The binder covers a patch where helices, strands and loops meet on an acetyltransferase (GNAT) domain-containing protein from Bacillota. The binder itself is an antibody Fv, with a heavy and a light chain.

Target sequence: MEKKRVAQIFDTSNKEVIAREILEALPDWFGIPEAREDYILESVHQPFFVAKEGRQALGFLCLKETGKDTVELAVMGVLKEFHRHGVGRELFAAAKEYAAGEQYSFKPWF

Starting design: VH: QVQLQQPGTDLVKPGASVKLSCKASGYTFTKFGMHWVKQRPGQGLEWIGNIYIRSERINQNEKFKNKATLTVDKSSSTAYMHLSSLTSEDSAVYYCAILSRGIGYWGQGTTLTVSS VL: DIVMTQSQKFMSTSVGDRVSVTCKASQNVYNRLAWYQQKPGQSPKALIYSASNRYSGVPDRFTGSGSGTDFTLTISDVQSEDLTEYFCEQRYNIPFTFGGGTKLEIK

Modelled complex:
């Protein structure tokens, strides 16, 4: 399969591994260790979407519930070499579909 | 009114395949994912998987990955579940359902009987 | 898989009573818990989502409570039509899993 795919991830260990791999590869955006660890630890309990090519994770996105009927972007990371390849757009599309399907208002950052 | 219409019964032979349908009406078909659930006496309710209609993304119970295939036809607002290599263990009532926050609807179920 | 246990398979009650159906998860499912009602020969009917929110049209005598691993469906002022079966479901992790069910019977 050549085609990028976004999937929702549920497994706590898989979420942690993916979040750590991606965020630690982005020191220019996630260079403060304590903040990075907080994102990783919180991600395992959040709706979690990953973009993959084969077995490699290219990026991920997590949502957090911030009100009765609202989700917001909690964290998003895309490997630098895959910026401007549509990965972020695909991750947002999956998050929007999830939010709509669960009747959440979605508040993205940016 | 939201409605999920399923055929009431289907009788099939062991080893065959069947494609169960779920026709949706009364809402925007692409808004909510469609879930499929199996019910047998003594086995309770088992979640098979769901499909998001617009993207066709599937989350599936690993137990059913070689048994059930979920698809949709957007033009007819119909969700499908294909069951392969049928055995007596596949005899059950199969429901399609919307299982979302604030909206929950179940089809009436299709009773599948696999009999030689 | 997350196991959902409804320890009482049958419960006896009377019309007008208050009864509580319990559900225990084998691990933390936060508030990702739903309750369903199923009458004989019918499909399930959605009662509660996110542990404590009633679906539209569900009478307010049905109340969901709990979080984490311990959840309760409470029916106040039990009506004759409530004497049927109730299932919990966790929607925290796939496969989503159901409890074994609790049948309410007339005392």
């Amino acid at each position: 399969m050549e085609k990028k795919r976004v999937a929702q991830i549920f497994d706590t260990s898989n979420k942690e591994v993916i979040a750590r791999e991606i965020l630690e590869a982005l020191p220019d955006w996630f260079g403060i260790p304590e903040a990075r660890e907080d994102y990783i630890l919180e991600s395992v309990h959040q709706p979690f979407f990953v973009a993959k090519e084969g077995r490699q994770a290219l990026g991920f996105l997590c949502l957090k519930e911030t009100g009765k009927d609202t989700v917001e972007l909690a964290v998003m990371g895309v490997l630098k070499e895959f910026h401007r390849h549509g990965v972020g757009r695909e991750l947002f599309a999956a998050a929007k579909e999830y939010a709509a399907g669960e009747q959440y208002s979605f508040k993205p950052w940016f | 009114q939201v409605q999920l219409q399923q055929p009431g019964t289907d009788l099939v032979k062991p080893g065959a395949s069947v494609k169960l349908s779920c026709k949706a009406s009364g809402y925007t078909f692409t808004k909510f994912g469609m879930h499929w659930v199996k019910q047998r006496p003594g086995q309770g309710l088992e979640w098979i998987g769901n499909i998001y209609i617009r993207s066709e993304r599937i989350n599936q119970n690993e137990k059913f990955k070689n048994k059930a295939t979920l698809t949709v036809d957007k033009s007819s607002s119909t969700a499908y579940m294909h069951l392969s290599s049928l055995t007596s263990e596949d005899s059950a009532v199969y429901y399609c359902a919307i299982l979302s926050r604030g909206i929950g609807y179940w089809g009436q179920g299709t009773t599948l009987t696999v009999s030689s | 898989d997350i196991v959902m246990t409804q320890s009482q398979k049958f419960m006896s009650t009377s019309v007008g009573d208050r009864v509580s159906v319990t559900c225990k998860a084998s691990q933390n499912v936060y508030n990702r818990l739903a309750w369903y009602q199923q009458k004989p020969g019918q499909s399930p009917k959605a009662l509660i989502y996110s542990a404590s929110n009633r679906y539209s049209g569900v009478p307010d005598r049905f109340t969901g409570s709990g979080s984490g691993t311990d959840f309760t469906l409470t029916i106040s002022d039990v009506q004759s039509e409530d004497l049927t079966e109730y299932f919990c479901e966790q929607r925290y992790n796939i496969p989503f899993t159901f409890g074994g069910g609790t049948k309410l019977e007339i005392k």

On the target, the patch includes a helix bearing E97, G101 and E102, the loop that follows with Q103 and Y104, and another loop with K68 and D69. It also takes in E65 on a strand, F10 in a loop, and the helical pair V44 and H45.

All structures and outcomes here are computed, and none has been checked by experiment. Numbering is sequential along each chain, and binder residues are marked heavy or light. Each variant is built on the baseline, the best design so far, and compared with it.

Light N93, in CDR-L3, rests against target F10. How does light N93->L compare with the baseline in predicted affinity?

Result: It falls short. Leucine also rests against F10, so the contacts do not explain the drop. A larger, nonpolar side chain may simply suit this spot less well.

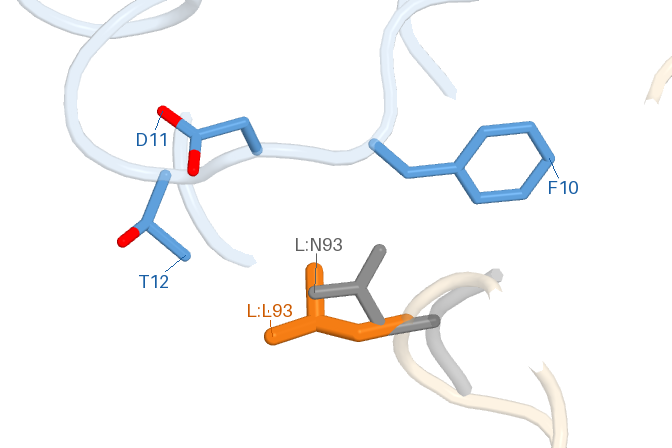
Light N93->L near target F10, D11 and T12, with the old side chain gray, the new one orange and target residues blue. The close-ups each come from a single predicted structure, whose polar contacts are dashed; the discussion ignores those that don't recur across predictions.

Heavy L99, in CDR-H3, only grazes target E102. Could heavy L99->K boost predicted binding?

Result: No, it is expected to reduce it. Lysine also just grazes E102 and forms no salt bridge, so the edit probably trades useful hydrophobic bulk for an unpaired charge.

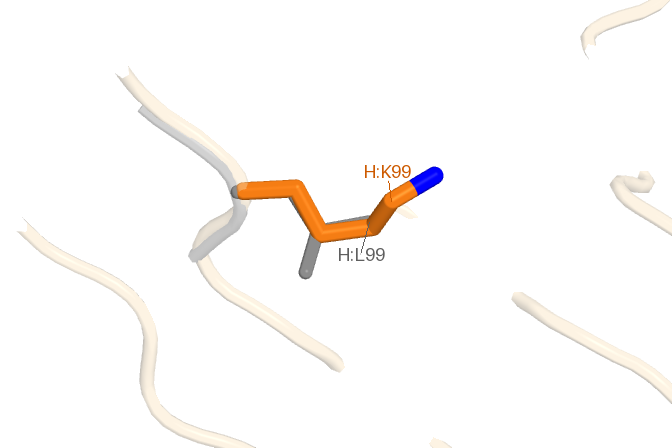
Heavy L99->K, with no target residue close enough to be drawn.

Heavy F32, in CDR-H1, lies against target G101 and Q103. Would heavy F32->Y lose grip in the model?

Result: Yes, the predicted grip loosens sharply, and the binder has no reliable placement. Tyrosine adds only a hydroxyl, which suggests that the end of the target helix offers that group too little room or no partner.

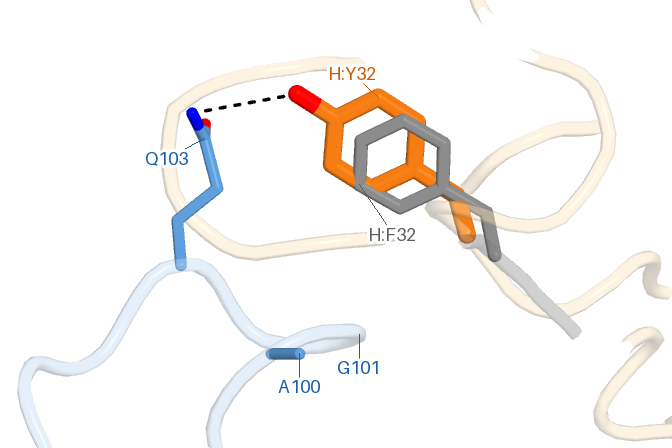
Heavy F32->Y near target A100, G101 and Q103.

Heavy R101, in CDR-H3, forms a salt bridge with target D69 and hydrogen bonds to the backbone of target K68, E102 and Q103. Its own backbone bonds to E102 and Q103, and it packs against target E102 and Y104. Is there any predicted benefit from heavy R101->H?

Result: None; it is a major liability in the model, leaving the pose uncertain. Histidine is shorter and mostly neutral, so it probably cannot replace arginine's charge and spread of hydrogen bond donors.

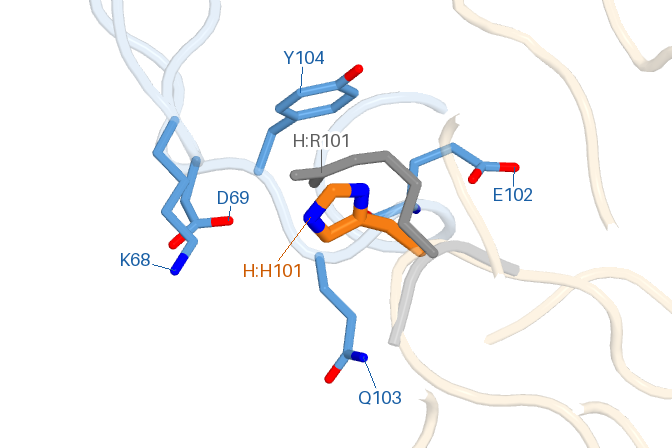
Heavy R101->H, laid onto the baseline's pose, near target K68, D69, E102, Q103 and Y104.

Heavy G102, in CDR-H3, makes only slight contact with target Q103. Keep or toss heavy G102->H?

Result: Toss; predicted binding worsens. Histidine gains a hydrogen bond to target D69 and packs against Q103, but the backbone of heavy R101 loses its bond to Q103. The added side chain may shift the loop, costing its neighbor more than it gains.

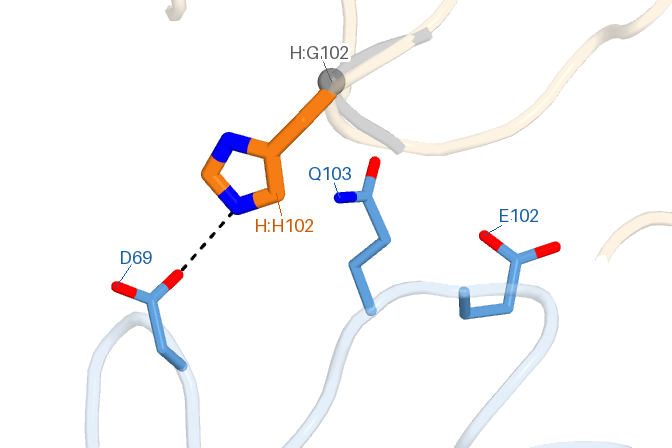
Heavy G102->H near target D69, E102 and Q103.

Heavy R101 links target K68 and D69 with target E102, Q103 and Y104. How does heavy R101->N compare with the baseline?

Result: It falls far short in predicted affinity, and no dependable pose emerges. Asparagine can form hydrogen bonds, but it likely lacks the reach to span both target loops, and it has no charge for D69.

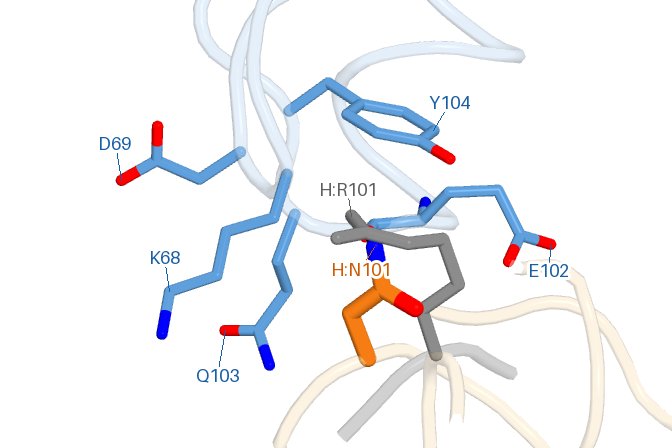
Heavy R101->N near target K68, D69, E102, Q103 and Y104.

Heavy S100, in CDR-H3, hydrogen bonds to the backbone of target G101. Could heavy S100->G raise the computed affinity?

Result: No, the computed affinity drops steeply, and the binder's position becomes unclear. Glycine removes the hydroxyl and makes the loop more flexible, and either change could unsettle the neighboring heavy R101.

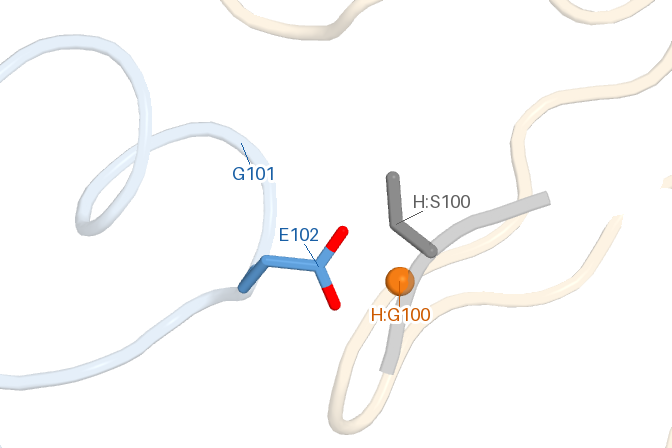
Heavy S100->G near target G101 and E102.

Heavy S55, in CDR-H2, hydrogen bonds to target E97 through both backbone and side chain. Would heavy S55->D loosen the modelled grip?

Result: Yes, greatly, and the model cannot settle on a pose. Aspartate puts a negative charge where serine offered a hydrogen bond donor, so it probably repels the glutamate.

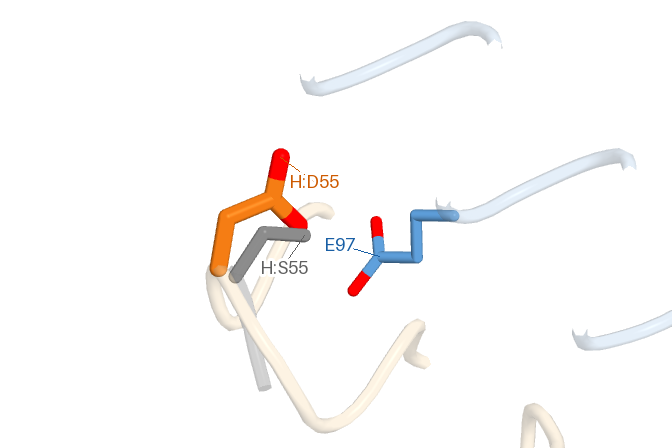
Heavy S55->D, laid onto the baseline's pose, near target E97.

Heavy R57, also in CDR-H2, forms a salt bridge with target E97. Does heavy R57->K bring any predicted benefit?

Result: No, it is a severe predicted liability, with no trustworthy pose. Since the charge is preserved, this site seems to need arginine's length or its flat guanidinium group, which can engage both oxygens of a carboxylate.

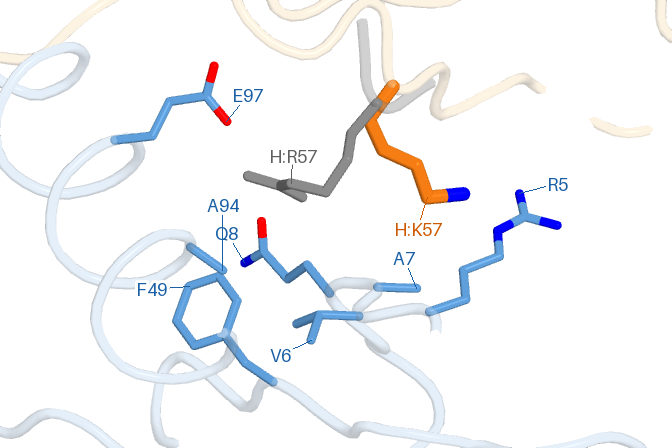
Heavy R57->K near target V6, Q8, A94 and E97, among others.

Light Y92, in CDR-L3, brushes target F10, T12, V44 and H45. Keep or toss light Y92->L?

Result: Toss; binding is predicted to weaken. Leucine retains only a faint contact with F10. The broad tyrosine ring may help by covering several residues lightly, which the smaller side chain cannot do.

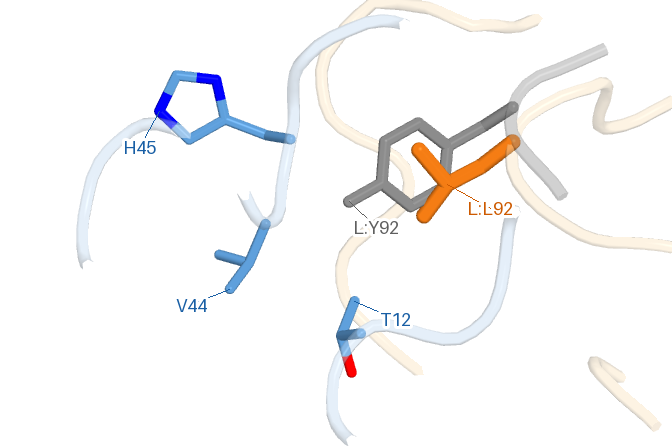
Light Y92->L near target T12, V44 and H45.

Light N93 still rests against target F10. How does light N93->T measure up to the baseline?

Result: It outperforms it in predicted affinity and becomes the new baseline. Threonine only grazes F10, so added contact does not explain the gain. Being small, polar and branched near the backbone, it may favor a useful shape of CDR-L3.

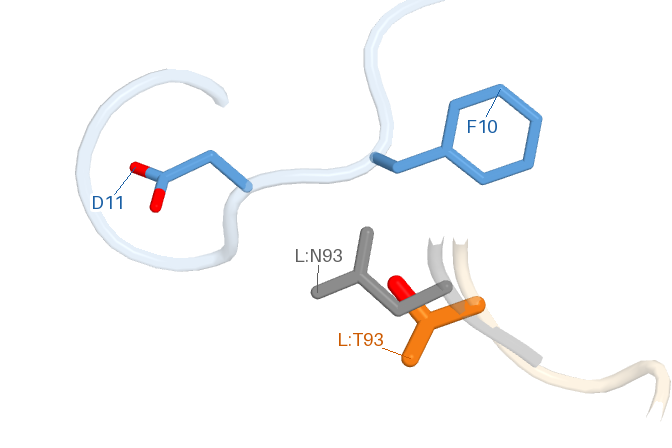
Light N93->T near target F10 and D11.

Light R32, in CDR-L1, forms a salt bridge with target E65 in the starting design but scarcely reaches it in the current baseline. Could light R32->K boost predicted binding?

Result: Yes, binding is expected to improve, and the edit joins light T93 in the baseline. Lysine forms a salt bridge with E65, perhaps because its compact charged tip fits the space better. The same swap fares badly at heavy R57, so the choice between these residues appears to depend on local geometry.

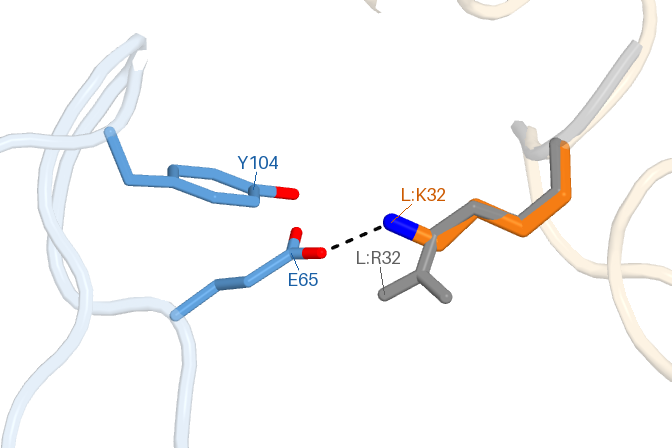
Light R32->K near target E65 and Y104.

Besides its polar bonds to the two target loops, heavy R101 packs against target E102 and Y104. Would heavy R101->F lose grip in the model?

Result: Yes, the modelled grip loosens drastically, and no convincing pose remains. A phenyl ring could offer packing, but neither charge nor side-chain hydrogen bonds. Together with histidine and asparagine, it suggests that the site needs length, charge and donors in one side chain.

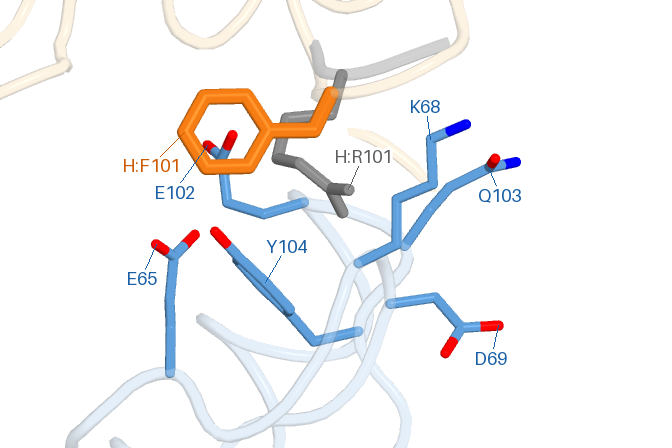
Heavy R101->F near target E65, K68, D69, E102, Q103 and Y104.

Light T93 is only just in contact with target F10. Is there any predicted benefit from light T93->L?

Result: None; it is an expected liability. Leucine packs against F10 more than threonine does, yet it has now lost to both threonine and asparagine. This position seems to prefer a small polar residue over hydrophobic contact.

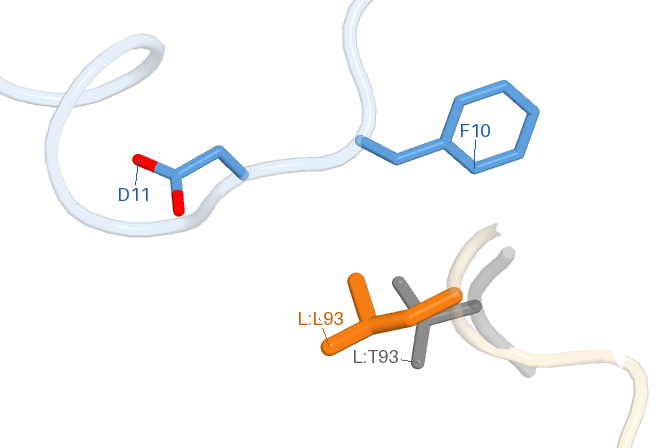
Light T93->L near target F10 and D11.

Light I94, in CDR-L3, packs against target F10. Keep or toss light I94->Q?

Result: Toss; predicted binding worsens greatly. Glutamine still meets F10, but heavy N59 loses its contact with that ring. A flexible polar side chain is probably a poor partner for F10 and may disturb how the two chains hold it.

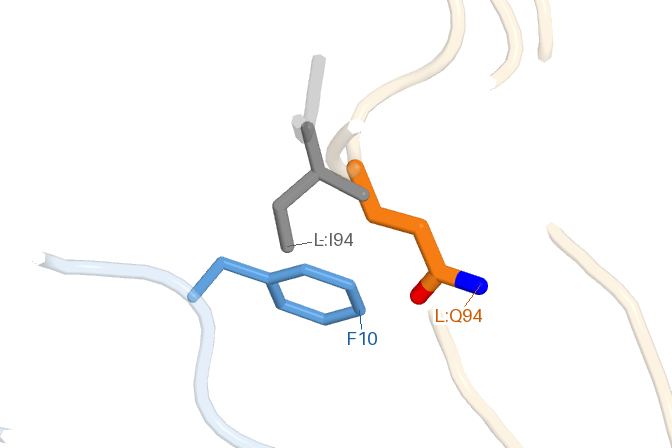
Light I94->Q near target F10.

Heavy G33, in CDR-H1, has no consistent contact with the target. How does heavy G33->P compare with the baseline?

Result: It comes out ahead in predicted affinity and is carried forward. Proline packs against target G101, and light K32 gains a hydrogen bond to target Y104. Target G101 has no side chain, so the proline ring can plausibly sit close to the helix, and it may also stiffen CDR-H1.

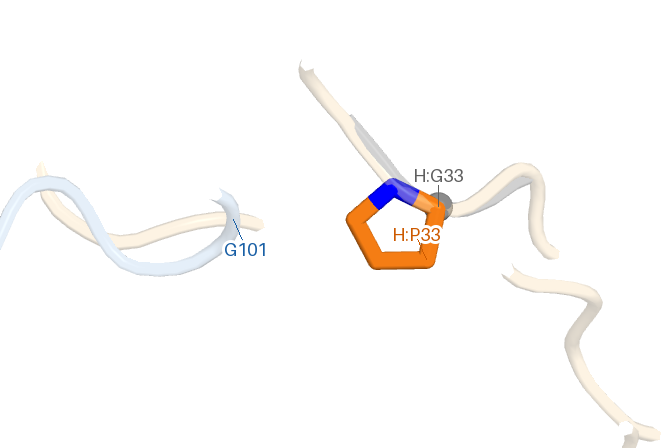
Heavy G33->P near target G101.

The best design overall combines light N93->T, light R32->K and heavy G33->P. Its modelled interface is confident, and it is predicted to bind far better than the starting design.

Final design: VH: QVQLQQPGTDLVKPGASVKLSCKASGYTFTKFPMHWVKQRPGQGLEWIGNIYIRSERINQNEKFKNKATLTVDKSSSTAYMHLSSLTSEDSAVYYCAILSRGIGYWGQGTTLTVSS VL: DIVMTQSQKFMSTSVGDRVSVTCKASQNVYNKLAWYQQKPGQSPKALIYSASNRYSGVPDRFTGSGSGTDFTLTISDVQSEDLTEYFCEQRYTIPFTFGGGTKLEIK

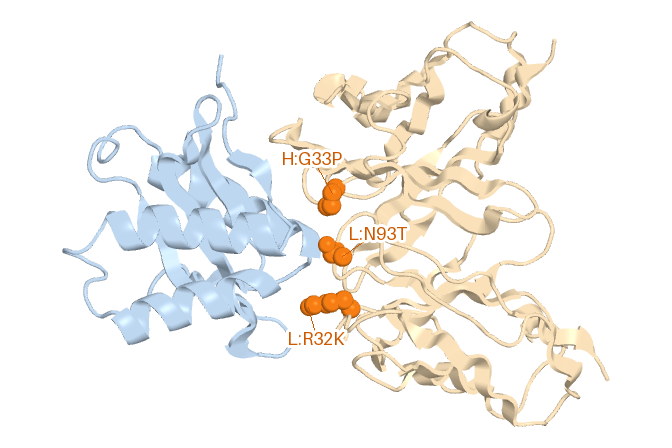
The whole final complex, with the target pale blue, the binder pale orange and the side chains that differ from the start as orange spheres.

The predictions favor a binder anchored on the target's acidic side chains and exposed backbone. Arginine at heavy 101 ties target D69 to the E102 to Y104 stretch, with serine at heavy 100 bonding to target G101 and glycine preferred over histidine at heavy 102. Target E97 is held by serine at heavy 55 and arginine at heavy 57, while heavy Y52 packs against it. Target E65 is better served by lysine at light 32.

The favored nonpolar contacts are phenylalanine at heavy 32 and proline at heavy 33 against target G101, and isoleucine at light 94 against target F10. At the margins, the predictions prefer tyrosine at light 92, threonine at light 93 and leucine at heavy 99.

They argue against replacing either heavy-chain anchor arginine, placing an acid beside target E97, adding a hydroxyl at heavy 32, or putting a polar residue at light 94. They also disfavor extra contact for its own sake, whether from leucine at light 93 or from a side chain that costs heavy R101 one of its bonds.